# Substitutions in an antibody Fv against a rhodanese-related sulfurtransferase

The target was a rhodanese-related sulfurtransferase from Bacteroidota. Its modelled binding site spanned helix, strand and loop residues, mixing hydrophobic side chains with charged, mostly acidic ones. All structures and outcomes described here were computed, and none was checked by experiment.

Target sequence: MEVIKWLENWYQLHCDGDWEHSYGVKIETIDNPGWNVKIHLADTSLENLHVEYSLLEISETDWYGYSIKNGMFNAAGDPTKLLFLIDLFKGIVEENK

Starting Fv: VH: QVQLVQSGAEVKKPGASVKVSCKAFGYTFLFYDIHWVRQAPGQGLEWVGWINAYSGKTNYAQKFQGRVTMTRDTSISTAYMELSRLRSDDTAVYYCARDYIPSTENRTLAYWGQGTMVTVSS VL: DIQMTQSPSSVSASVGDRVTIACRASQSIGSYLNWYQQRPGKAPQLLIYAASNLRSGVPSRFSGSGSGTDFTLTINSLQPEDFATYYCQQGYSESLTFGGGTKLEIK

Computed backbone of the complex, before any changes:
């Protein structure tokens, strides 16, 4: 629950009357099955960061991966990984403020 | 705040093994690789290898293949490096260090432990 | 392994001087070059990542440049706390390598 409140606050911080009309957060299920978390990085220290996608997979039911390209954090993981992926984003953001 | 705290100094005989620990604080241990880097007295930095905390996958410098084993215990956020068949030129300070950004193309060592002196002498 | 050659191995300089340290890779590494400062008795600390990006909290008198095989760390207006050993490190390959280091001493 703490990480969801953190994401709410992060989003609110970036709502400046302009950013939220072009950018945002998208969380959806995917057909693997699993979760996809996409978050725009415009006006953050990570805006120009490039991280190629890599999959970290222990099993069919224990996996995740992410990329950062073109100002977009894009992460996916198995059905148990939603808060894990948001925590990954939080960790990266907080260390690069 | 991110912190890496290493086990204390070791004195070993040639032929013995040493296991150094690196306990992580202030971040989610699973997201990052832990690297090991050593520095012989008066010398430069030498990369030993890395371990991925999530998967346990390792990558070792060729020089240490067959003598080094890196492990981790995710339940206590701790990484380990074991070096076997010690010889006098293994005398060095051994550092653990964490990646800057997970799985990034540019492997960058952003946070360092305090170092562990390992002395190998007869 | 990608060999990293650092020059000079040492330099003597005065407070206020401009100092330039070179690092050369044995093959192209793009911009995947990092710089570290190590004070005596301390662990190294990251100064610059990806050739030219200053880590948060690093003074602006430090700058990095280069791509491909040739890289430079520059310290403008040297301060007393800058007397340390500096290392470059390539992060391009899965097997990291460091330069031999440059010891910066007060003249």
């Amino acid at each position: 629950m703490e990480v969801i409140k953190w994401l709410e606050n992060w989003y609110q911080l970036h709502c400046d009357g302009d950013w939220e009309h072009s950018y945002g957060v998208k969380i959806e299920t995917i057909d693997n099955p699993g979760w996809n978390v996409k978050i725009h990085l415009a006006d953050t220290s990570l805006e120009n960061l490039h991280v190629e996608y890599s999959l970290l997979e222990i099993s069919e039911t224990d996996w995740y991966g992410y990329s950062i390209k073109n100002g977009m954090f894009n992460a996916a993981g198995d059905p148990t990984k939603l808060l894990f992926l948001i925590d990954l984003f939080k960790g990266i953001v907080e260390e690069n403020k | 705040q991110v912190q890496l705290v290493q086990s204390g100094a070791e004195v070993k005989k040639p032929g013995a093994s040493v296991k150094v620990s690196c306990k992580a604080f202030g971040y989610t241990f699973l997201f990052y690789d832990i690297h090991w880097v050593r520095q012989a007295p008066g010398q430069g930095l030498e990369w030993v290898g890395w371990i991925n905390a999530y998967s346990g996958k390792t990558n070792y410098a060729q020089k240490f293949q067959g003598r080094v084993t890196m492990t981790r215990d995710t339940s206590i956020s701790t990484a380990y490096m074991e070096l076997s068949r010690l010889r006098s030129d293994d005398t060095a300070v051994y550092y653990c260090a964490r990646d800057y950004i997970p799985s990034t193309e540019n492997r960058t060592l952003a946070y360092w432990g305090q170092g562990t002196m390992v002395t190998v002498s007869s | 392994d990608i060999q990293m050659t650092q020059s000079p191995s040492s330099v003597s300089a005065s407070v206020g001087d401009r100092v330039t340290i070179a690092c050369r890779a044995s093959q192209s590494i793009g911009s995947y070059l990092n710089w570290y400062q190590q004070r005596p008795g301390k662990a190294p600390q990251l100064l610059i990542y990806a050739a030219s990006n200053l880590r948060s909290g690093v003074p602006s008198r430090f700058s990095g440049s280069g791509s491909g095989t040739d890289f430079t760390l520059t310290i403008n207006s040297l301060q007393p706390e800058d007397f340390a050993t500096y290392y470059c490190q390539q992060g391009y390959s899965e097997s990291l390598t460091f330069g031999g280091g440059t010891k910066l001493e007060i003249k």

The prefixes H: and L: mark the binder's heavy and light chains, and unprefixed residues belong to the target. Numbering is sequential along each chain rather than following an antibody scheme.

In the starting design, H:T28 of CDR-H1 hydrogen-bonded to D87, and H:F31 rested against F84, D87 and L88. CDR-H2 placed H:Y54 between strand and helix residues. CDR-H3 reached from L49 and E52 to a salt bridge between H:R98 and E95. This design was the initial running best.

## Step 1: H:I101S and H:T104L

Together, H:I101S and H:T104L in CDR-H3 greatly underperformed the running best in silico. H:I101 had packed against L49 and H:T104 had grazed V51, whereas the variant could not be placed reliably. Either lost hydrophobic contact or added bulk could have been responsible.

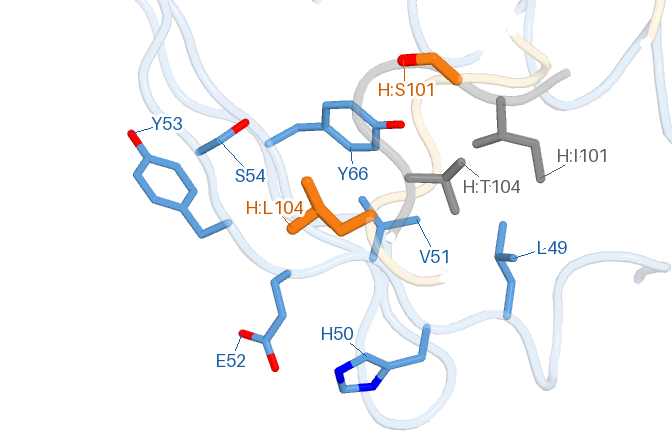
H:I101S and H:T104L are overlaid on the earlier pose near L49 and V51, with old side chains gray, new ones orange and target residues blue. Only one of the repeated predictions is pictured each time, with dashes for its possible hydrogen bonds; the discussion ignores those that don't recur across predictions.

## Step 2: H:Y54L

H:Y54L underperformed by a wide margin. The tyrosine had packed against L56, I58, Y64, K81 and F84 while hydrogen-bonding to D62, K81 and the W63 backbone. Leucine offers neither a flat ring nor a hydroxyl, which may explain why no dependable binding mode emerged.

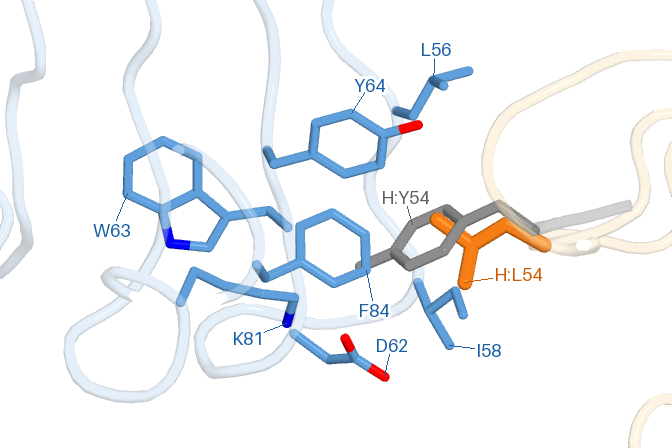
H:Y54L is overlaid on the earlier pose among L56, D62, Y64 and F84.

## Step 3: H:Y54F and H:E105N

Combining H:Y54F with H:E105N roughly matched the running best, which was retained. Phenylalanine preserved the ring packing but lost the hydrogen bonds. In CDR-H3, asparagine removed a negative charge beside E52 and hydrogen-bonded to that residue's backbone, so a gain may have offset a loss.

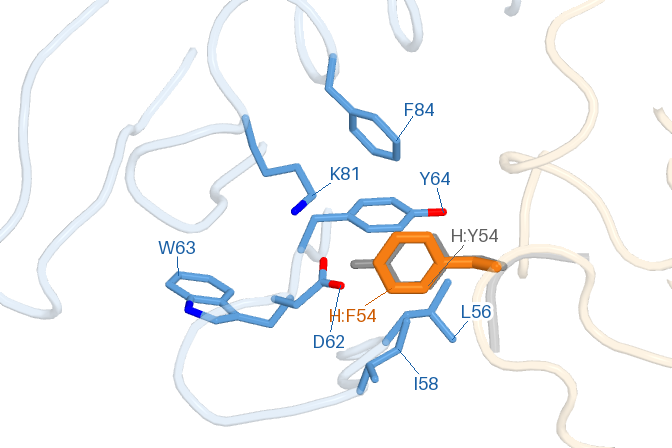
H:Y54F is shown with L56, I58, D62, Y64, K81 and F84.

## Step 4: H:E105D

With H:E105D, the design underperformed severely in silico. Glutamate had lain against E52 despite their like charges. Aspartate kept that charge on a shorter side chain, but its complex was too uncertain to reveal a cause.

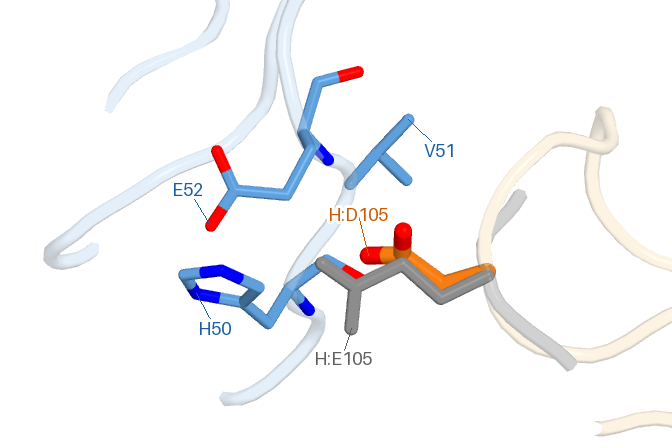
H:E105D is overlaid on the earlier pose beside H50, V51 and E52.

## Step 5: H:Y54F

On its own, H:Y54F underperformed the running best. It removed the hydroxyl that had linked CDR-H2 to D62, W63 and K81, and the Fv's placement became uncertain. This suggested that H:E105N had compensated in step 3.

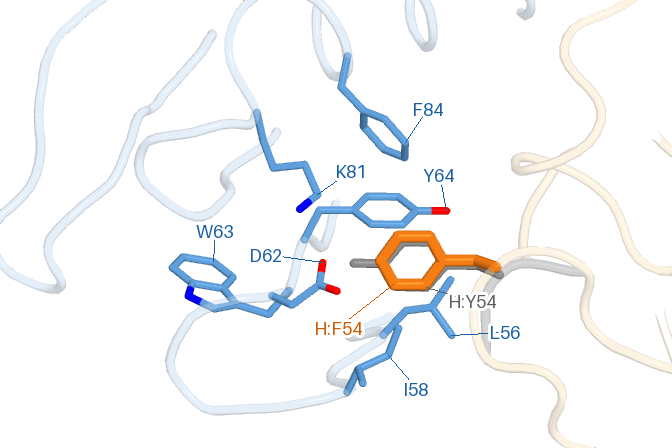
H:Y54F is shown near D62, W63 and K81.

## Step 6: H:Y54F and H:S103N

Pairing H:Y54F with H:S103N left performance about level, and neither was kept. The ring again packed without hydrogen bonds. In CDR-H3, H:S103 had brushed V51 and Y66, and asparagine extended this light contact to S54, L56 and Y64, perhaps making up for the missing hydroxyl.

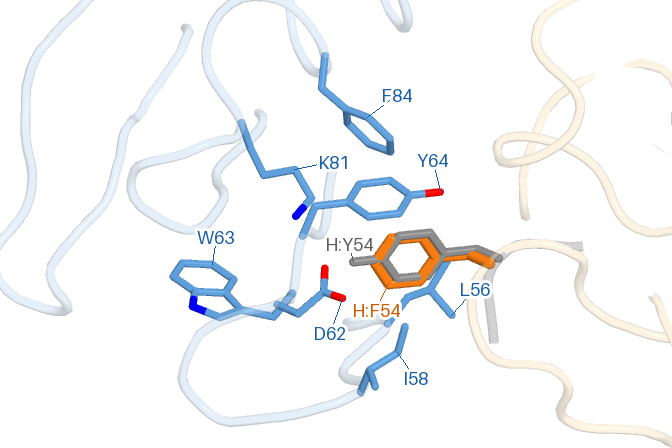
H:Y54F is shown among L56, I58, W63, Y64 and F84.

## Step 7: H:Y54V

The H:Y54V variant underperformed heavily and had no credible docked arrangement. Short, branched valine probably could not span the surface covered by tyrosine and, like leucine, could not replace its hydrogen bonds.

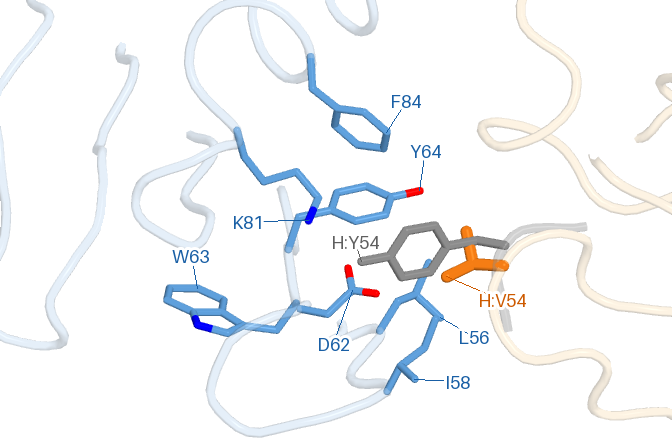
H:Y54V is overlaid on the earlier pose near I58, Y64, K81 and F84.

## Step 8: H:S55A

H:S55A outperformed the starting design in silico and became the running best. This CDR-H2 serine had made no persistent target contact, while alanine lightly touched I58. A nonpolar methyl group may have suited that hydrophobic neighbour, although so faint a contact offered only a partial explanation.

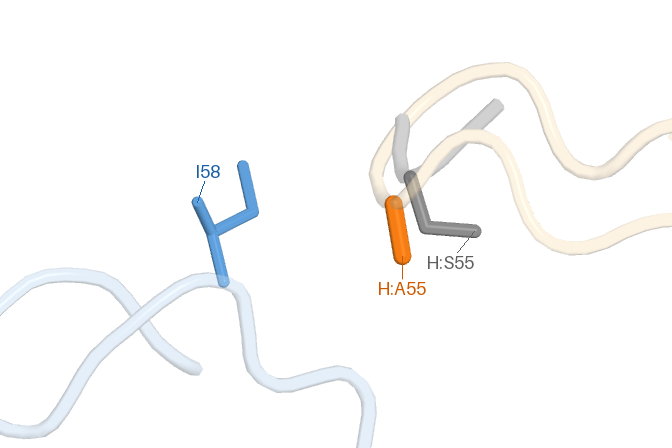
H:S55A is shown beside I58.

## Step 9: H:E105D

In the H:S55A background, H:E105D performed on a par with the running best and was not adopted. Aspartate retained contact with H50 and E52, adding V51 and a hydrogen bond to the E52 backbone, but the like charges stayed close. The contrast with step 4 indicated that its effect depended on the surrounding sequence.

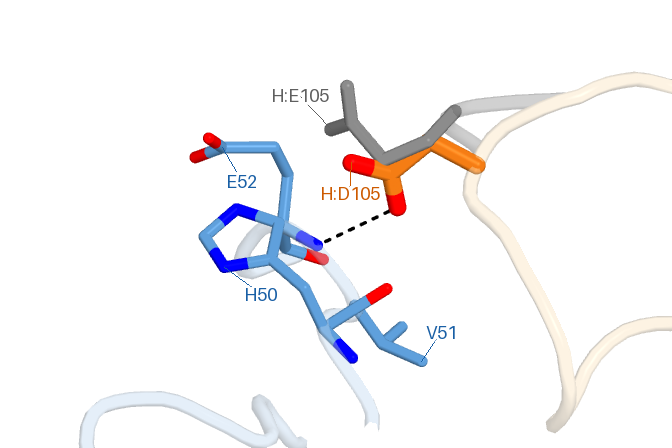
H:E105D is shown with H50, V51 and E52.

## Step 10: H:L30R and H:N52G

The double substitution H:L30R and H:N52G greatly underperformed. H:L30 in CDR-H1 had rested on F84 and H:N52 in CDR-H2 on L56, but the variant's orientation was unresolved. A charge beside F84 or the loss of a side chain against L56 could each have disrupted packing.

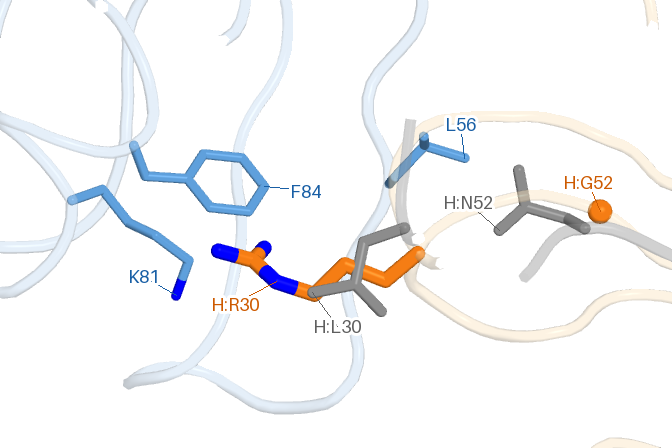
H:L30R and H:N52G are overlaid on the earlier pose near L56, K81 and F84.

## Step 11: H:Y54F

Added to the H:S55A design, H:Y54F underperformed by a large margin in silico. Phenylalanine packed against the same residues as tyrosine, but the hydrogen bonds to D62, K81 and the W63 backbone disappeared. This pointed to a contribution from the hydroxyl itself.

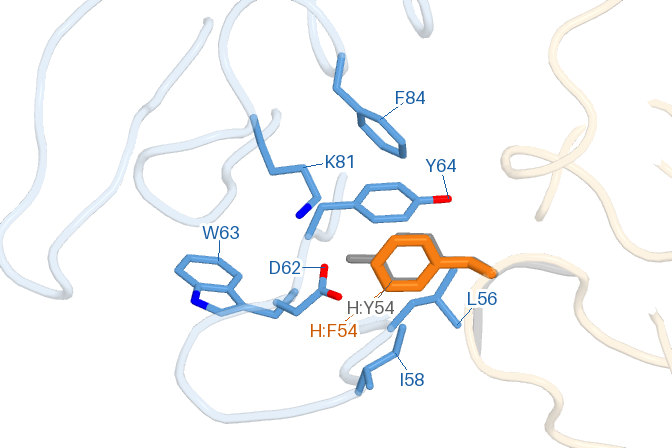
H:Y54F is shown with D62, W63, Y64 and K81.

## Step 12: H:A53P and H:T104S

H:A53P with H:T104S outperformed the running best, and both were carried forward alongside H:S55A. Neither position held a stable target contact before or after. Elsewhere, H:Y54 gained packing against D62 and a hydrogen bond to its backbone, and H:Y100 settled against E95. A change in the shape of CDR-H2 or CDR-H3 was plausible, but neither substitution could be credited alone.

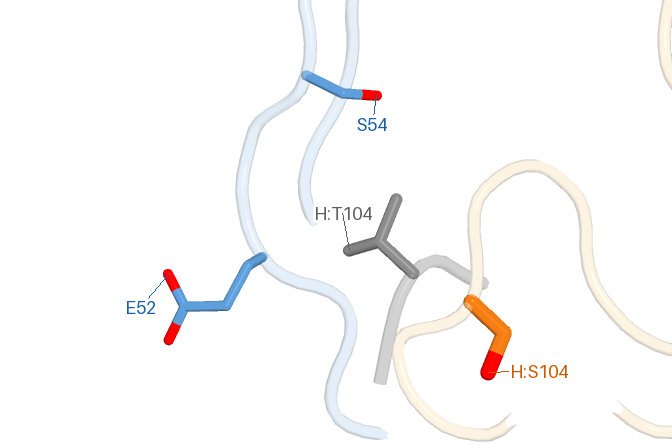
H:T104S is shown with E52 and S54.

## Step 13: H:I101P

Introducing H:I101P made the design underperform. Contact with L49 vanished, as did the recently gained H:Y54 contacts with D62 and a hydrogen bond from H:Y111 to E95. Proline's constrained backbone may have shifted the interface beyond the substituted position.

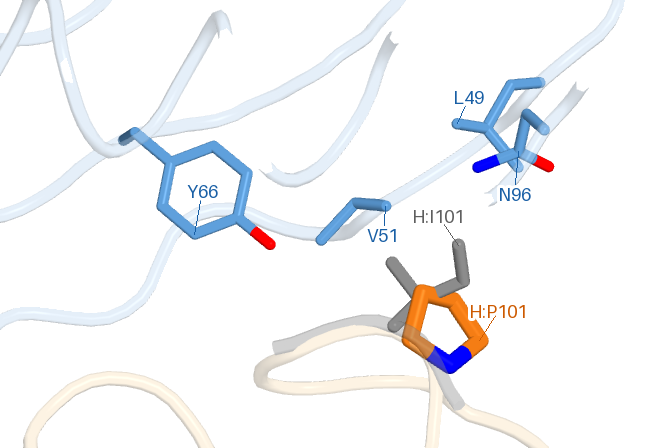
H:I101P is shown with L49, V51, Y66 and N96.

## Step 14: H:P102V

H:P102V underperformed in silico. Proline had nestled against Y66, L88 and I92, with its backbone hydrogen-bonded to Y66, whereas valine only skimmed L49, E95 and N96. Although H:S104 gained contact with V51, H:Y54 lost its bond to the D62 backbone, and H:Y100 packing and H:Y111 hydrogen bonding at E95 were lost. The proline probably held CDR-H3 against its hydrophobic patch.

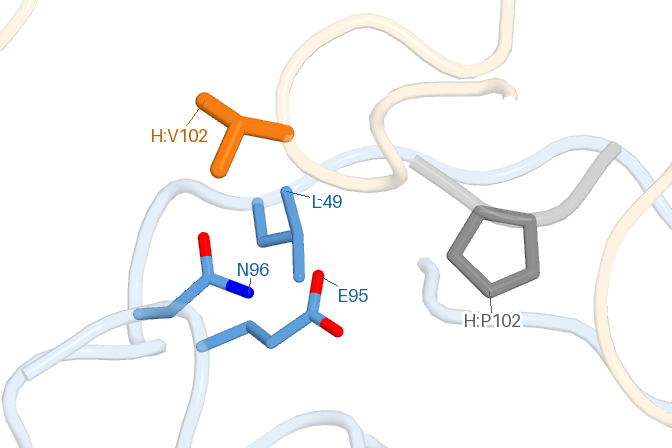
H:P102V is shown near L49, E95 and N96, with the old binder overlaid on the new pose.

## Step 15: H:I101D

The design carrying H:I101D underperformed drastically and yielded no trustworthy complex. A carboxylate would be a poor partner for L49, against which isoleucine had packed. The earlier serine and proline variants were also consistent with a need for a sizeable hydrophobic side chain here.

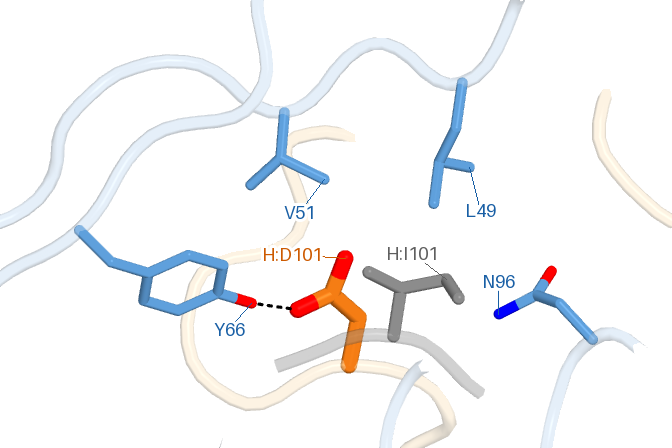
H:I101D is shown with L49, V51, Y66 and N96.

## Step 16: L:Y49L

The framework substitution L:Y49L was effectively neutral and was not retained. Tyrosine had only grazed N96, and leucine made no lasting target contact, while H:Y100 regained a hydrogen bond to N96. The position appeared peripheral.

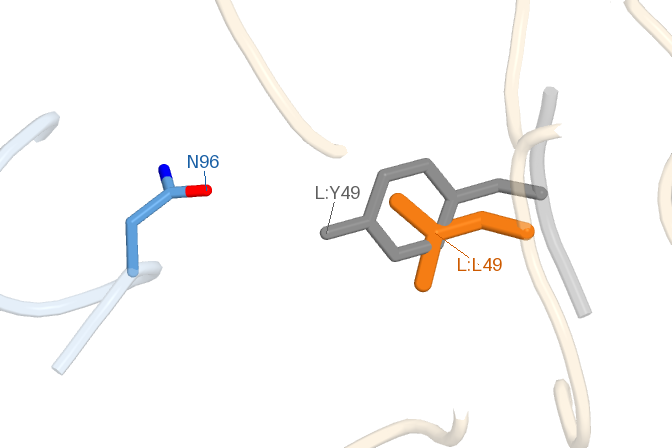
L:Y49L is shown near N96.

## Step 17: H:Y111R

H:Y111R in CDR-H3 outperformed the running best in silico and was kept. Tyrosine had packed against and hydrogen-bonded to E95, whereas arginine formed a salt bridge with it, plausibly a better match for the acidic side chain. H:F31 also gained packing against Y64, and hydrogen bonds formed from H:Y100 to N96 and from L:S56 to the K97 backbone, although H:Y54 lost its bond to K81.

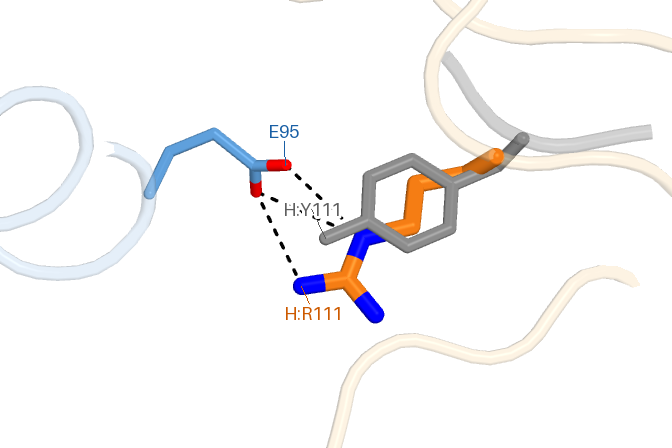
H:Y111R is shown beside E95.

## The design with H:A53P, H:S55A, H:T104S and H:Y111R

The best design overall carried these four substitutions and far outperformed the start in silico, with a confidently predicted interface.

Final Fv: VH: QVQLVQSGAEVKKPGASVKVSCKAFGYTFLFYDIHWVRQAPGQGLEWVGWINPYAGKTNYAQKFQGRVTMTRDTSISTAYMELSRLRSDDTAVYYCARDYIPSSENRTLARWGQGTMVTVSS VL: DIQMTQSPSSVSASVGDRVTIACRASQSIGSYLNWYQQRPGKAPQLLIYAASNLRSGVPSRFSGSGSGTDFTLTINSLQPEDFATYYCQQGYSESLTFGGGTKLEIK

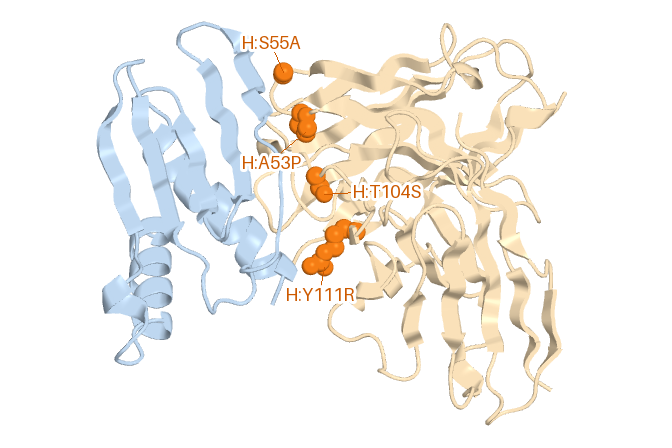
The whole final complex is shown with the target pale blue, the binder pale orange and side chains differing from the start as orange spheres.

## What the predictions favored

The predictions favored an interface carried mainly by the heavy chain. H:Y54 supplied both a ring for the surface around L56, I58, Y64 and F84 and a hydroxyl for D62 and the W63 backbone. CDR-H3 fared best with hydrophobic H:I101 against L49 and rigid H:P102 against Y66, L88 and I92. Positive charge suited E95, which formed salt bridges with H:R98, H:R111 and L:R55 in the final model. Small, nonpolar H:A55 was preferred beside I58, and H:P53 and H:S104 were supported only as a pair. H:T28, H:F31 and H:Y100 also made contacts but were never varied.

The models argued against aliphatic replacements for H:Y54, and tolerated phenylalanine only alongside H:E105N or H:S103N. They also disfavored aspartate or proline in place of H:I101, valine in place of H:P102, and H:L30R combined with H:N52G. Even the conservative H:E105D, which left a negative charge beside E52, was at best neutral for predicted binding.